The starting design was an 82-residue helical minibinder that laid its first two helices against its target, a MoaF-like domain-containing protein from Actinomycetes.

Target sequence: MTYPMVGKSYKFELGPLKVRFTFDSQSQGSFVVEEGGGLAPDGHAETVTLDLKEIREGVYLNSWTEASGATVTHVEDFTKATVYSNVTVDGTLYNFVGTIKEA

Starting binder: SEFQAALRELRRAMARFLPNQEVIEGLEEMAQVRRAARAKGKEERILRILRRHLRALEESAGAEQFYRRFQRMKRELRRALQ

Every structure and binding effect described here was computed rather than measured. On the binder's helix 1, Q4, L7 and R11 followed a glycine-rich target loop running from G36 to D42. On helix 2, N20, V23 and I24 met the target strand carrying L93, Y94 and F96, while L27, E28 and A31 gathered around the target's P16. Further along, the binder's R34 formed a salt bridge with target D42, and its R35 sat near target K18.

## Design 1: R11->A

Summary for R11->A: a neutral change in predicted binding. The arginine on helix 1 had hydrogen-bonded to the backbone of target G38 and rested against L39. Alanine only grazed those residues and Y94. Other contacts shifted too, and a new salt bridge from binder R38 to target D42 may have helped offset the loss. The starting design stayed in place.

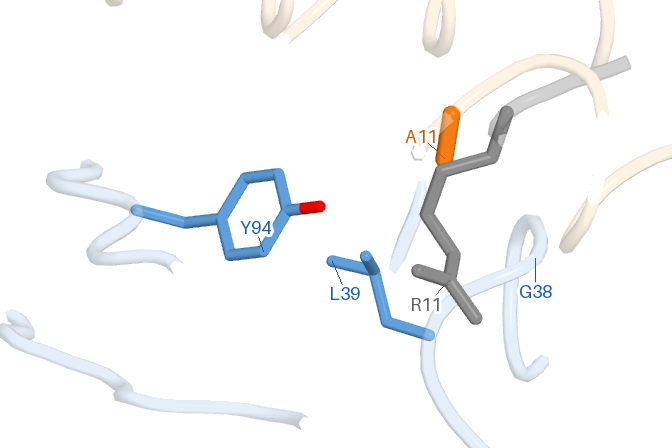
R11->A, with the old side chain in gray, the new one in orange, and target residues G38, L39 and Y94 in blue. Dashes in these pictures mark polar contacts in a single prediction; a bond that most other predictions lack is treated as absent in the text.

## Design 2: L27->H

The predicted effect of L27->H on binding was severely detrimental. From the middle of helix 2, leucine had touched both P16 and L39, spanning two target loops. With histidine, the binder could not be placed reliably. A polar, rigid ring probably made a poor substitute between these nonpolar side chains, and leucine was kept.

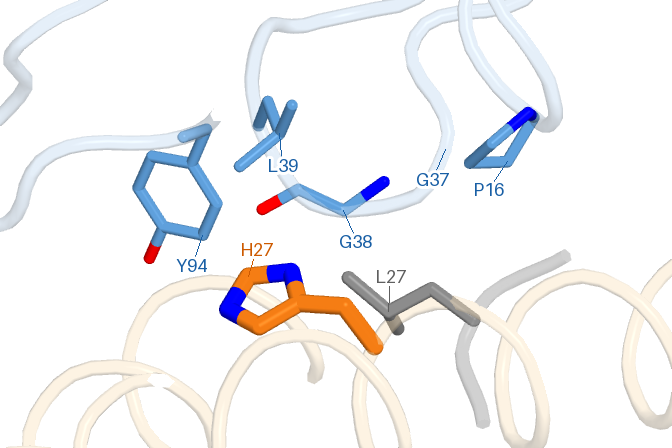
L27->H among target residues P16, G37, G38, L39 and Y94.

## Design 3: L7->T

What L7->T did to predicted binding, relative to the best design so far, was reduce it. This helix 1 leucine had lain against target G37, and the threonine variant had no dependable bound structure. Glycine leaves the backbone exposed for a partner to cover, and threonine, shorter and less suited to a helix, may have been unable to do that. Leucine stayed.

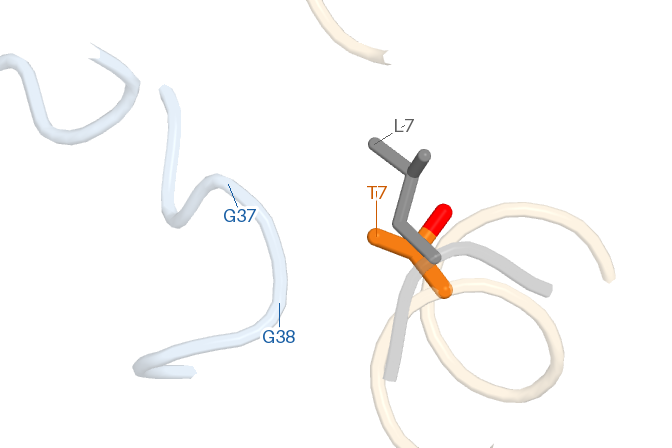
L7->T beside target residues G37 and G38.

## Design 4: E28->D

Summary for E28->D: no real change in predicted binding. Glutamate on helix 2 had leaned on the target's G15 and P16, and aspartate did the same. That contact apparently did not need the extra carbon of the longer acid. With nothing gained, E28 remained.

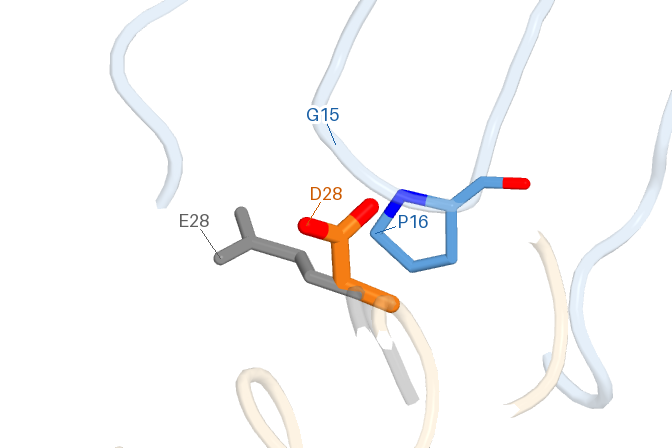
E28->D next to target residues G15 and P16.

## Design 5: N20->P

The effect of N20->P on computed binding was favorable. Asparagine, at the start of helix 2, had made a hydrogen bond to the backbone of target L93. Proline gave that up and settled against T92 and Y94, while binder I24 picked up a contact with target L39. Proline is often comfortable in a helix's first turn, and its compact ring probably fitted the strand's surface well. This became the best design so far.

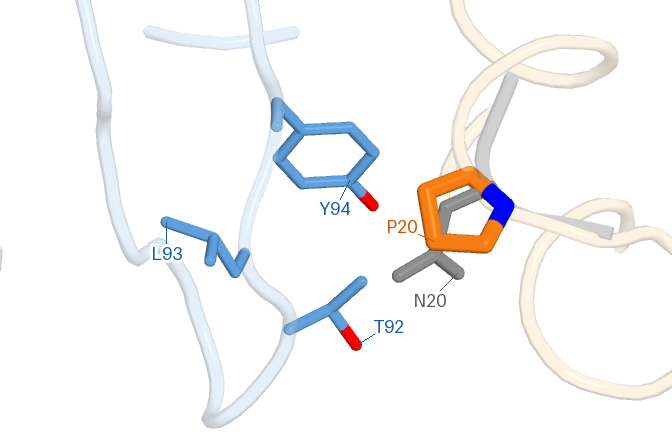
N20->P against target residues T92, L93 and Y94.

## Design 6: R35->K

What R35->K did to predicted binding was essentially nothing. The helix 2 arginine had sat close to another positive charge, target K18. Lysine made no lasting contact with the target, and binder R38 gained a salt bridge to target E35. The charges looked better arranged, but that brought no clear benefit, so the change was left behind.

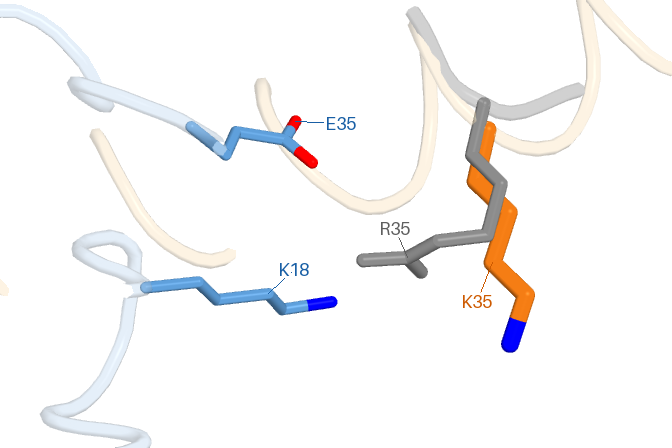
R35->K with target residues K18 and E35.

## Design 7: I24->V

Summary for I24->V: neutral for modelled binding. Isoleucine on helix 2 had touched a hydrophobic patch formed by the target's L39, Y94 and F96. Valine, one carbon smaller, lost L39 but held on to both aromatic residues, which seems to have been enough. The best design so far kept isoleucine.

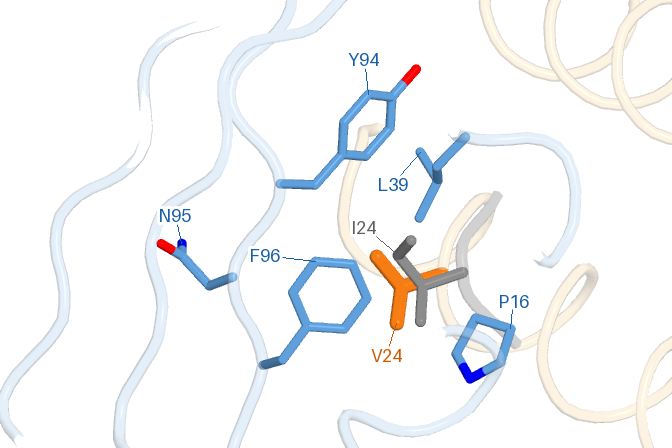
I24->V facing target residues P16, L39, Y94, N95 and F96.

## Design 8: P20->F

The predicted effect of P20->F on binding was strongly detrimental. Proline had fitted against the target's T92 and Y94, whereas phenylalanine left the binder without a trustworthy position. Since both asparagine and proline had been accommodated here, the large aromatic ring may simply have lacked room against the strand. Proline was retained.

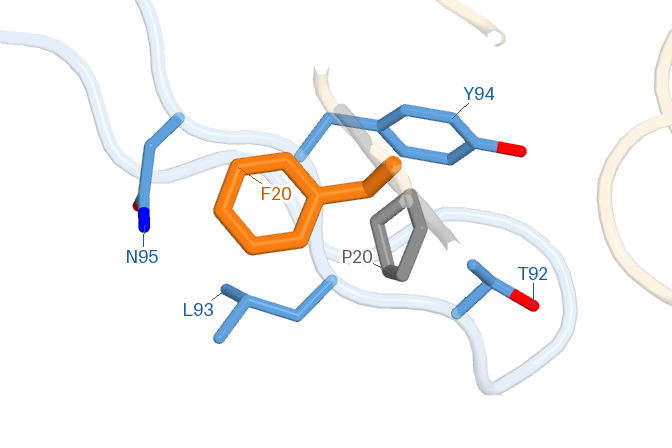
P20->F alongside target residues T92, L93, Y94 and N95.

## Design 9: Q4->D

What Q4->D did to predicted binding, relative to the best design so far, was improve it. In that design, the helix 1 glutamine had touched target G36, P41 and D42 and hydrogen-bonded to the backbone of G37 and A40. Aspartate kept the P41 and D42 contacts and bonded to the backbone of D42 instead. Binder R8 now reached target G38 and P41, and binder R11 also pressed against G38.

The shorter side chain may have let helix 1 sit closer to the loop. A carboxylate is also a good partner for a backbone NH, and these gains apparently outweighed the nearby negative charge of D42. The change was carried forward with P20.

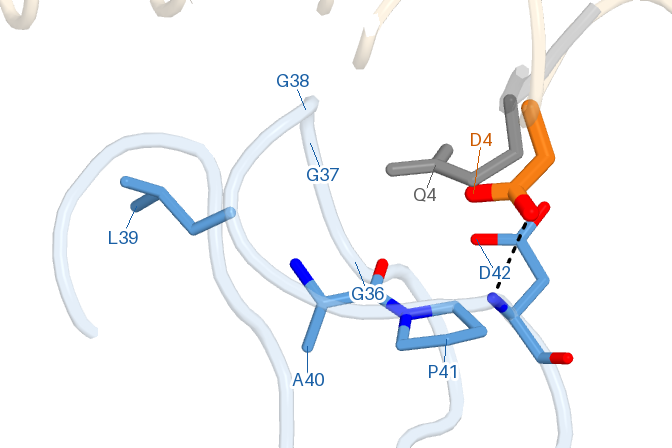
Q4->D along the target loop from G36 to D42.

## Design 10: E22->Q

Summary for E22->Q: a neutral change in computed binding. Neither residue at this helix 2 position kept up any contact with the target, which probably explains why removing the charge mattered little. A salt bridge between binder R12 and target D90 disappeared at no evident cost. E22 stayed.

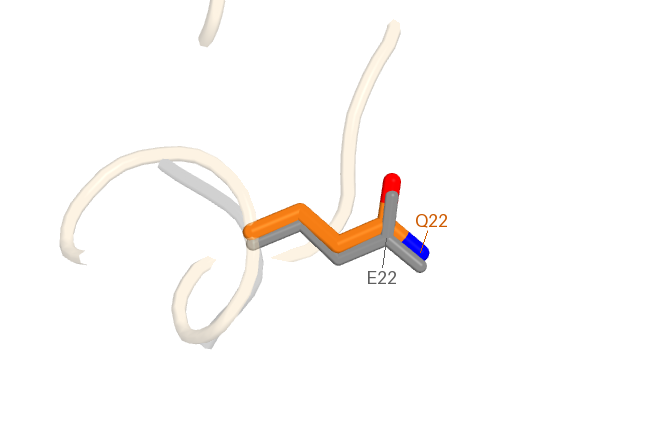
E22->Q, with no target residue close enough to be drawn.

## Design 11: Y67->I

The effect of Y67->I on predicted binding was neutral. Position 67 lay on helix 4, away from the interface, and neither tyrosine nor isoleucine engaged the target. The binder seemed to tolerate a branched aliphatic side chain in place of the ring, but the change was not adopted.

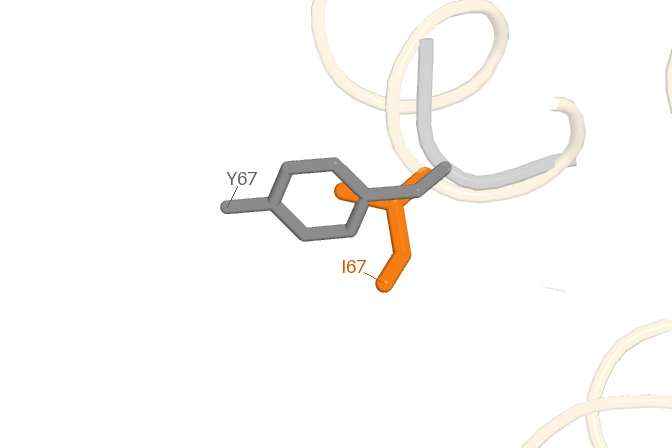
Y67->I, with no target residue near enough to appear.

## Design 12: L47->A

What L47->A did to modelled binding was improve it. Neither side chain at this helix 3 position had a stable contact with the target, but on helix 1, L7 gained a contact with target G38 and R8 gained one with target A40. The salt bridge from binder R12 to target D90 was lost. A smaller residue might have let the helices settle differently, though the contacts alone do not establish the cause. A47 joined D4 and P20 in the best design so far.

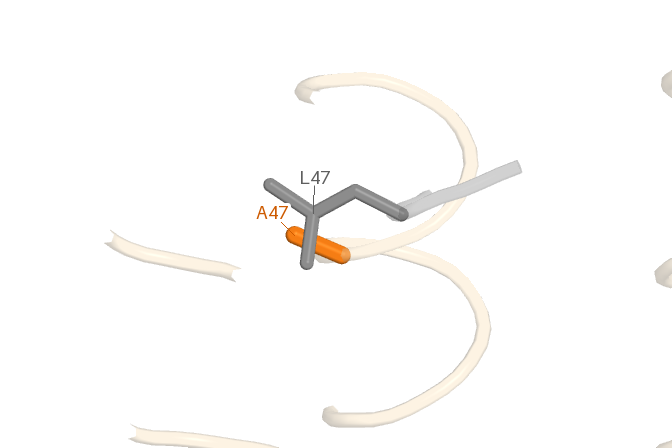
L47->A, with no target residue within drawing distance.

## Design 13: I24->E

Summary for I24->E: a setback for predicted binding. Glutamate still touched the target's Y94 and F96, and it added a contact and a backbone hydrogen bond with N95, but it lost L39. Contacts shifted elsewhere, with several lost between helix 1 and the glycine-rich loop. Valine had also lost L39 without harm, so the likelier problem was the cost of putting a charge on a hydrophobic patch. Isoleucine remained.

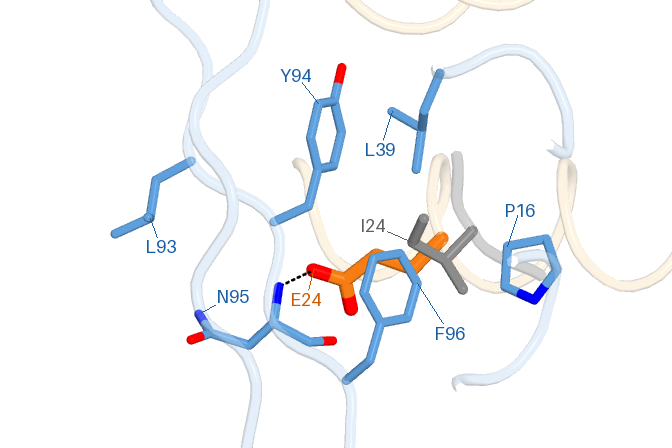
I24->E with target residues P16, L39 and L93 through F96.

## Design 14: D4->L

The effect of D4->L on computed binding was sharply detrimental. Leucine still touched target D42, but the hydrogen bond to its backbone and the contact with P41 were gone. Binder R8 also lost target A40, and binder I24 lost target L39. Glutamine and aspartate had both bonded to this loop's backbone, which suggests that the position needed a polar group that leucine could not supply. Aspartate was kept.

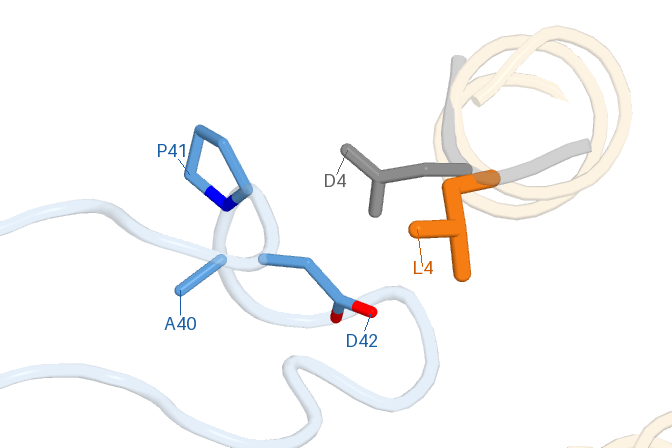
D4->L beside target residues A40, P41 and D42.

## Design 15: I24->W

What I24->W did to predicted binding was reduce it greatly. Tryptophan kept the contact with target F96 but traded L39 and Y94 for L14 and P16, while binder A31 also came against P16. The broad ring system was probably too big for the space that isoleucine and valine had occupied, so being hydrophobic was not enough. The change was dropped.

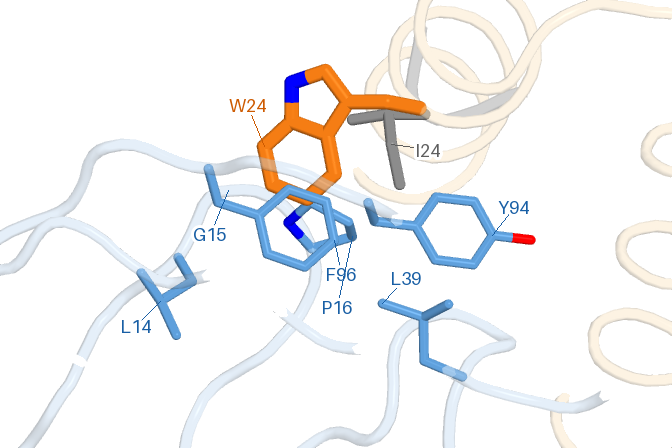
I24->W among target residues L14, G15, P16, L39, Y94 and F96.

## Design 16: R45->E

Summary for R45->E: predicted binding stayed about level. This reversed a charge on helix 3, where neither arginine nor glutamate had a persistent partner on the target. The site was presumably too far from the interface for its charge to matter much, and R45 was left in place.

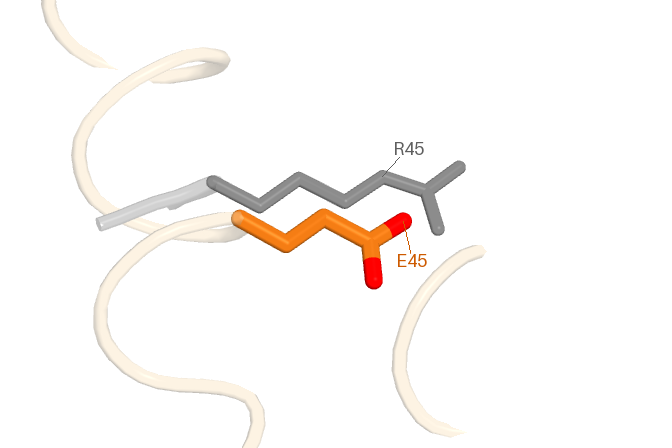
R45->E, with no target residue close enough to show.

## Design 17: L7->P

The predicted effect of L7->P on binding was highly detrimental. Leucine had covered the target's G37 and G38, which proline hardly reached. Binder D4 lost its hold on target D42, and binder R8 lost target G38. New salt bridges from binder R12 and R35 to target D90 and E35, respectively, did not make up for it.

Like threonine, proline was probably too short here. It also lacks the backbone NH needed within a helix, so it may have distorted helix 1 in a way that it would not at the start of helix 2. Leucine stayed.

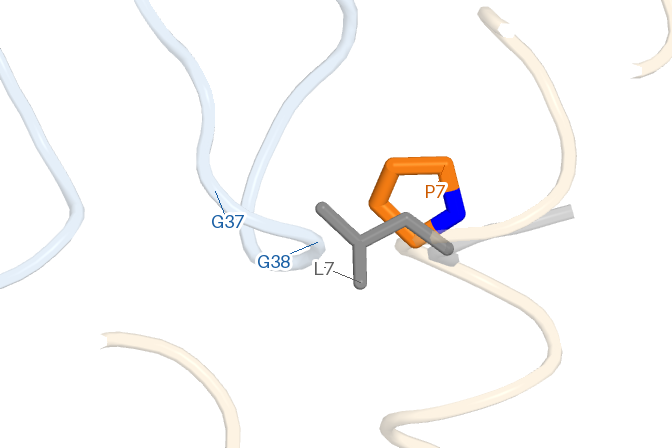
L7->P next to target residues G37 and G38.

## Design 18: R11->Y

What R11->Y did to predicted binding, relative to the best design so far, was reduce it steeply. Arginine had lain against target G38 and L39, hydrogen-bonded to the G38 backbone and, by this stage, formed a salt bridge with D90. Tyrosine gave no reliable bound arrangement. Because alanine had been tolerated in the starting design, the stiff, bulky ring may have mattered more than the loss of arginine's contacts. R11 was retained.

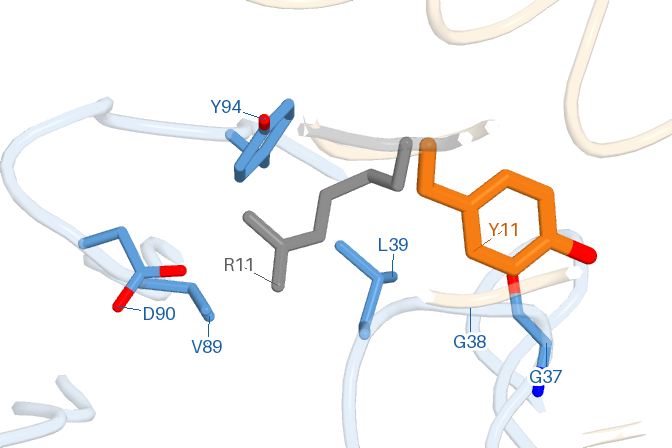
R11->Y laid onto the earlier design's pose, with target residues G37, G38, L39, V89, D90 and Y94.

## The best design and what the target wanted

The best design overall was design 12, carrying Q4->D/N20->P/L47->A. Its predicted binding was far better than the starting design's, and its interface was modelled with confidence.

Final binder: SEFDAALRELRRAMARFLPPQEVIEGLEEMAQVRRAARAKGKEERIARILRRHLRALEESAGAEQFYRRFQRMKRELRRALQ

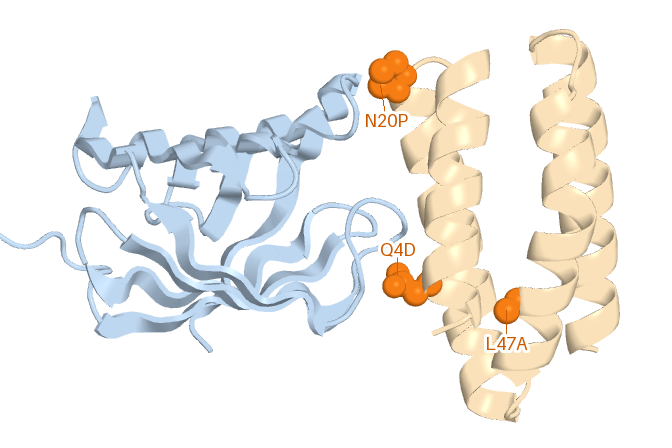
The whole final complex, with the target in pale blue, the binder in pale orange, and the side chains changed by Q4->D/N20->P/L47->A as orange spheres.

On helix 1, the predictions favored a close fit to the target's glycine-rich loop. That meant a short hydrogen-bond acceptor at binder position 4, with aspartate the best of those tried, and a helix-friendly leucine at position 7 to cover target G37 and G38. Binder R8 and R11 added contacts along the same loop, although alanine could stand in for R11 in the starting design.

On helix 2, they favored nonpolar side chains of modest size: proline at position 20 against target T92 and Y94, isoleucine or valine at 24 against target Y94 and F96, and leucine at 27 between target P16 and L39. Away from the interface, alanine was preferred to leucine at binder position 47, while the changes tried at 22, 28, 35, 45 and 67 made little difference.

The predictions argued against large aromatic residues at binder positions 11, 20 and 24, a negative charge at 24, histidine at 27, threonine or proline at 7, and a side chain at 4 that cannot hydrogen-bond to the target's backbone.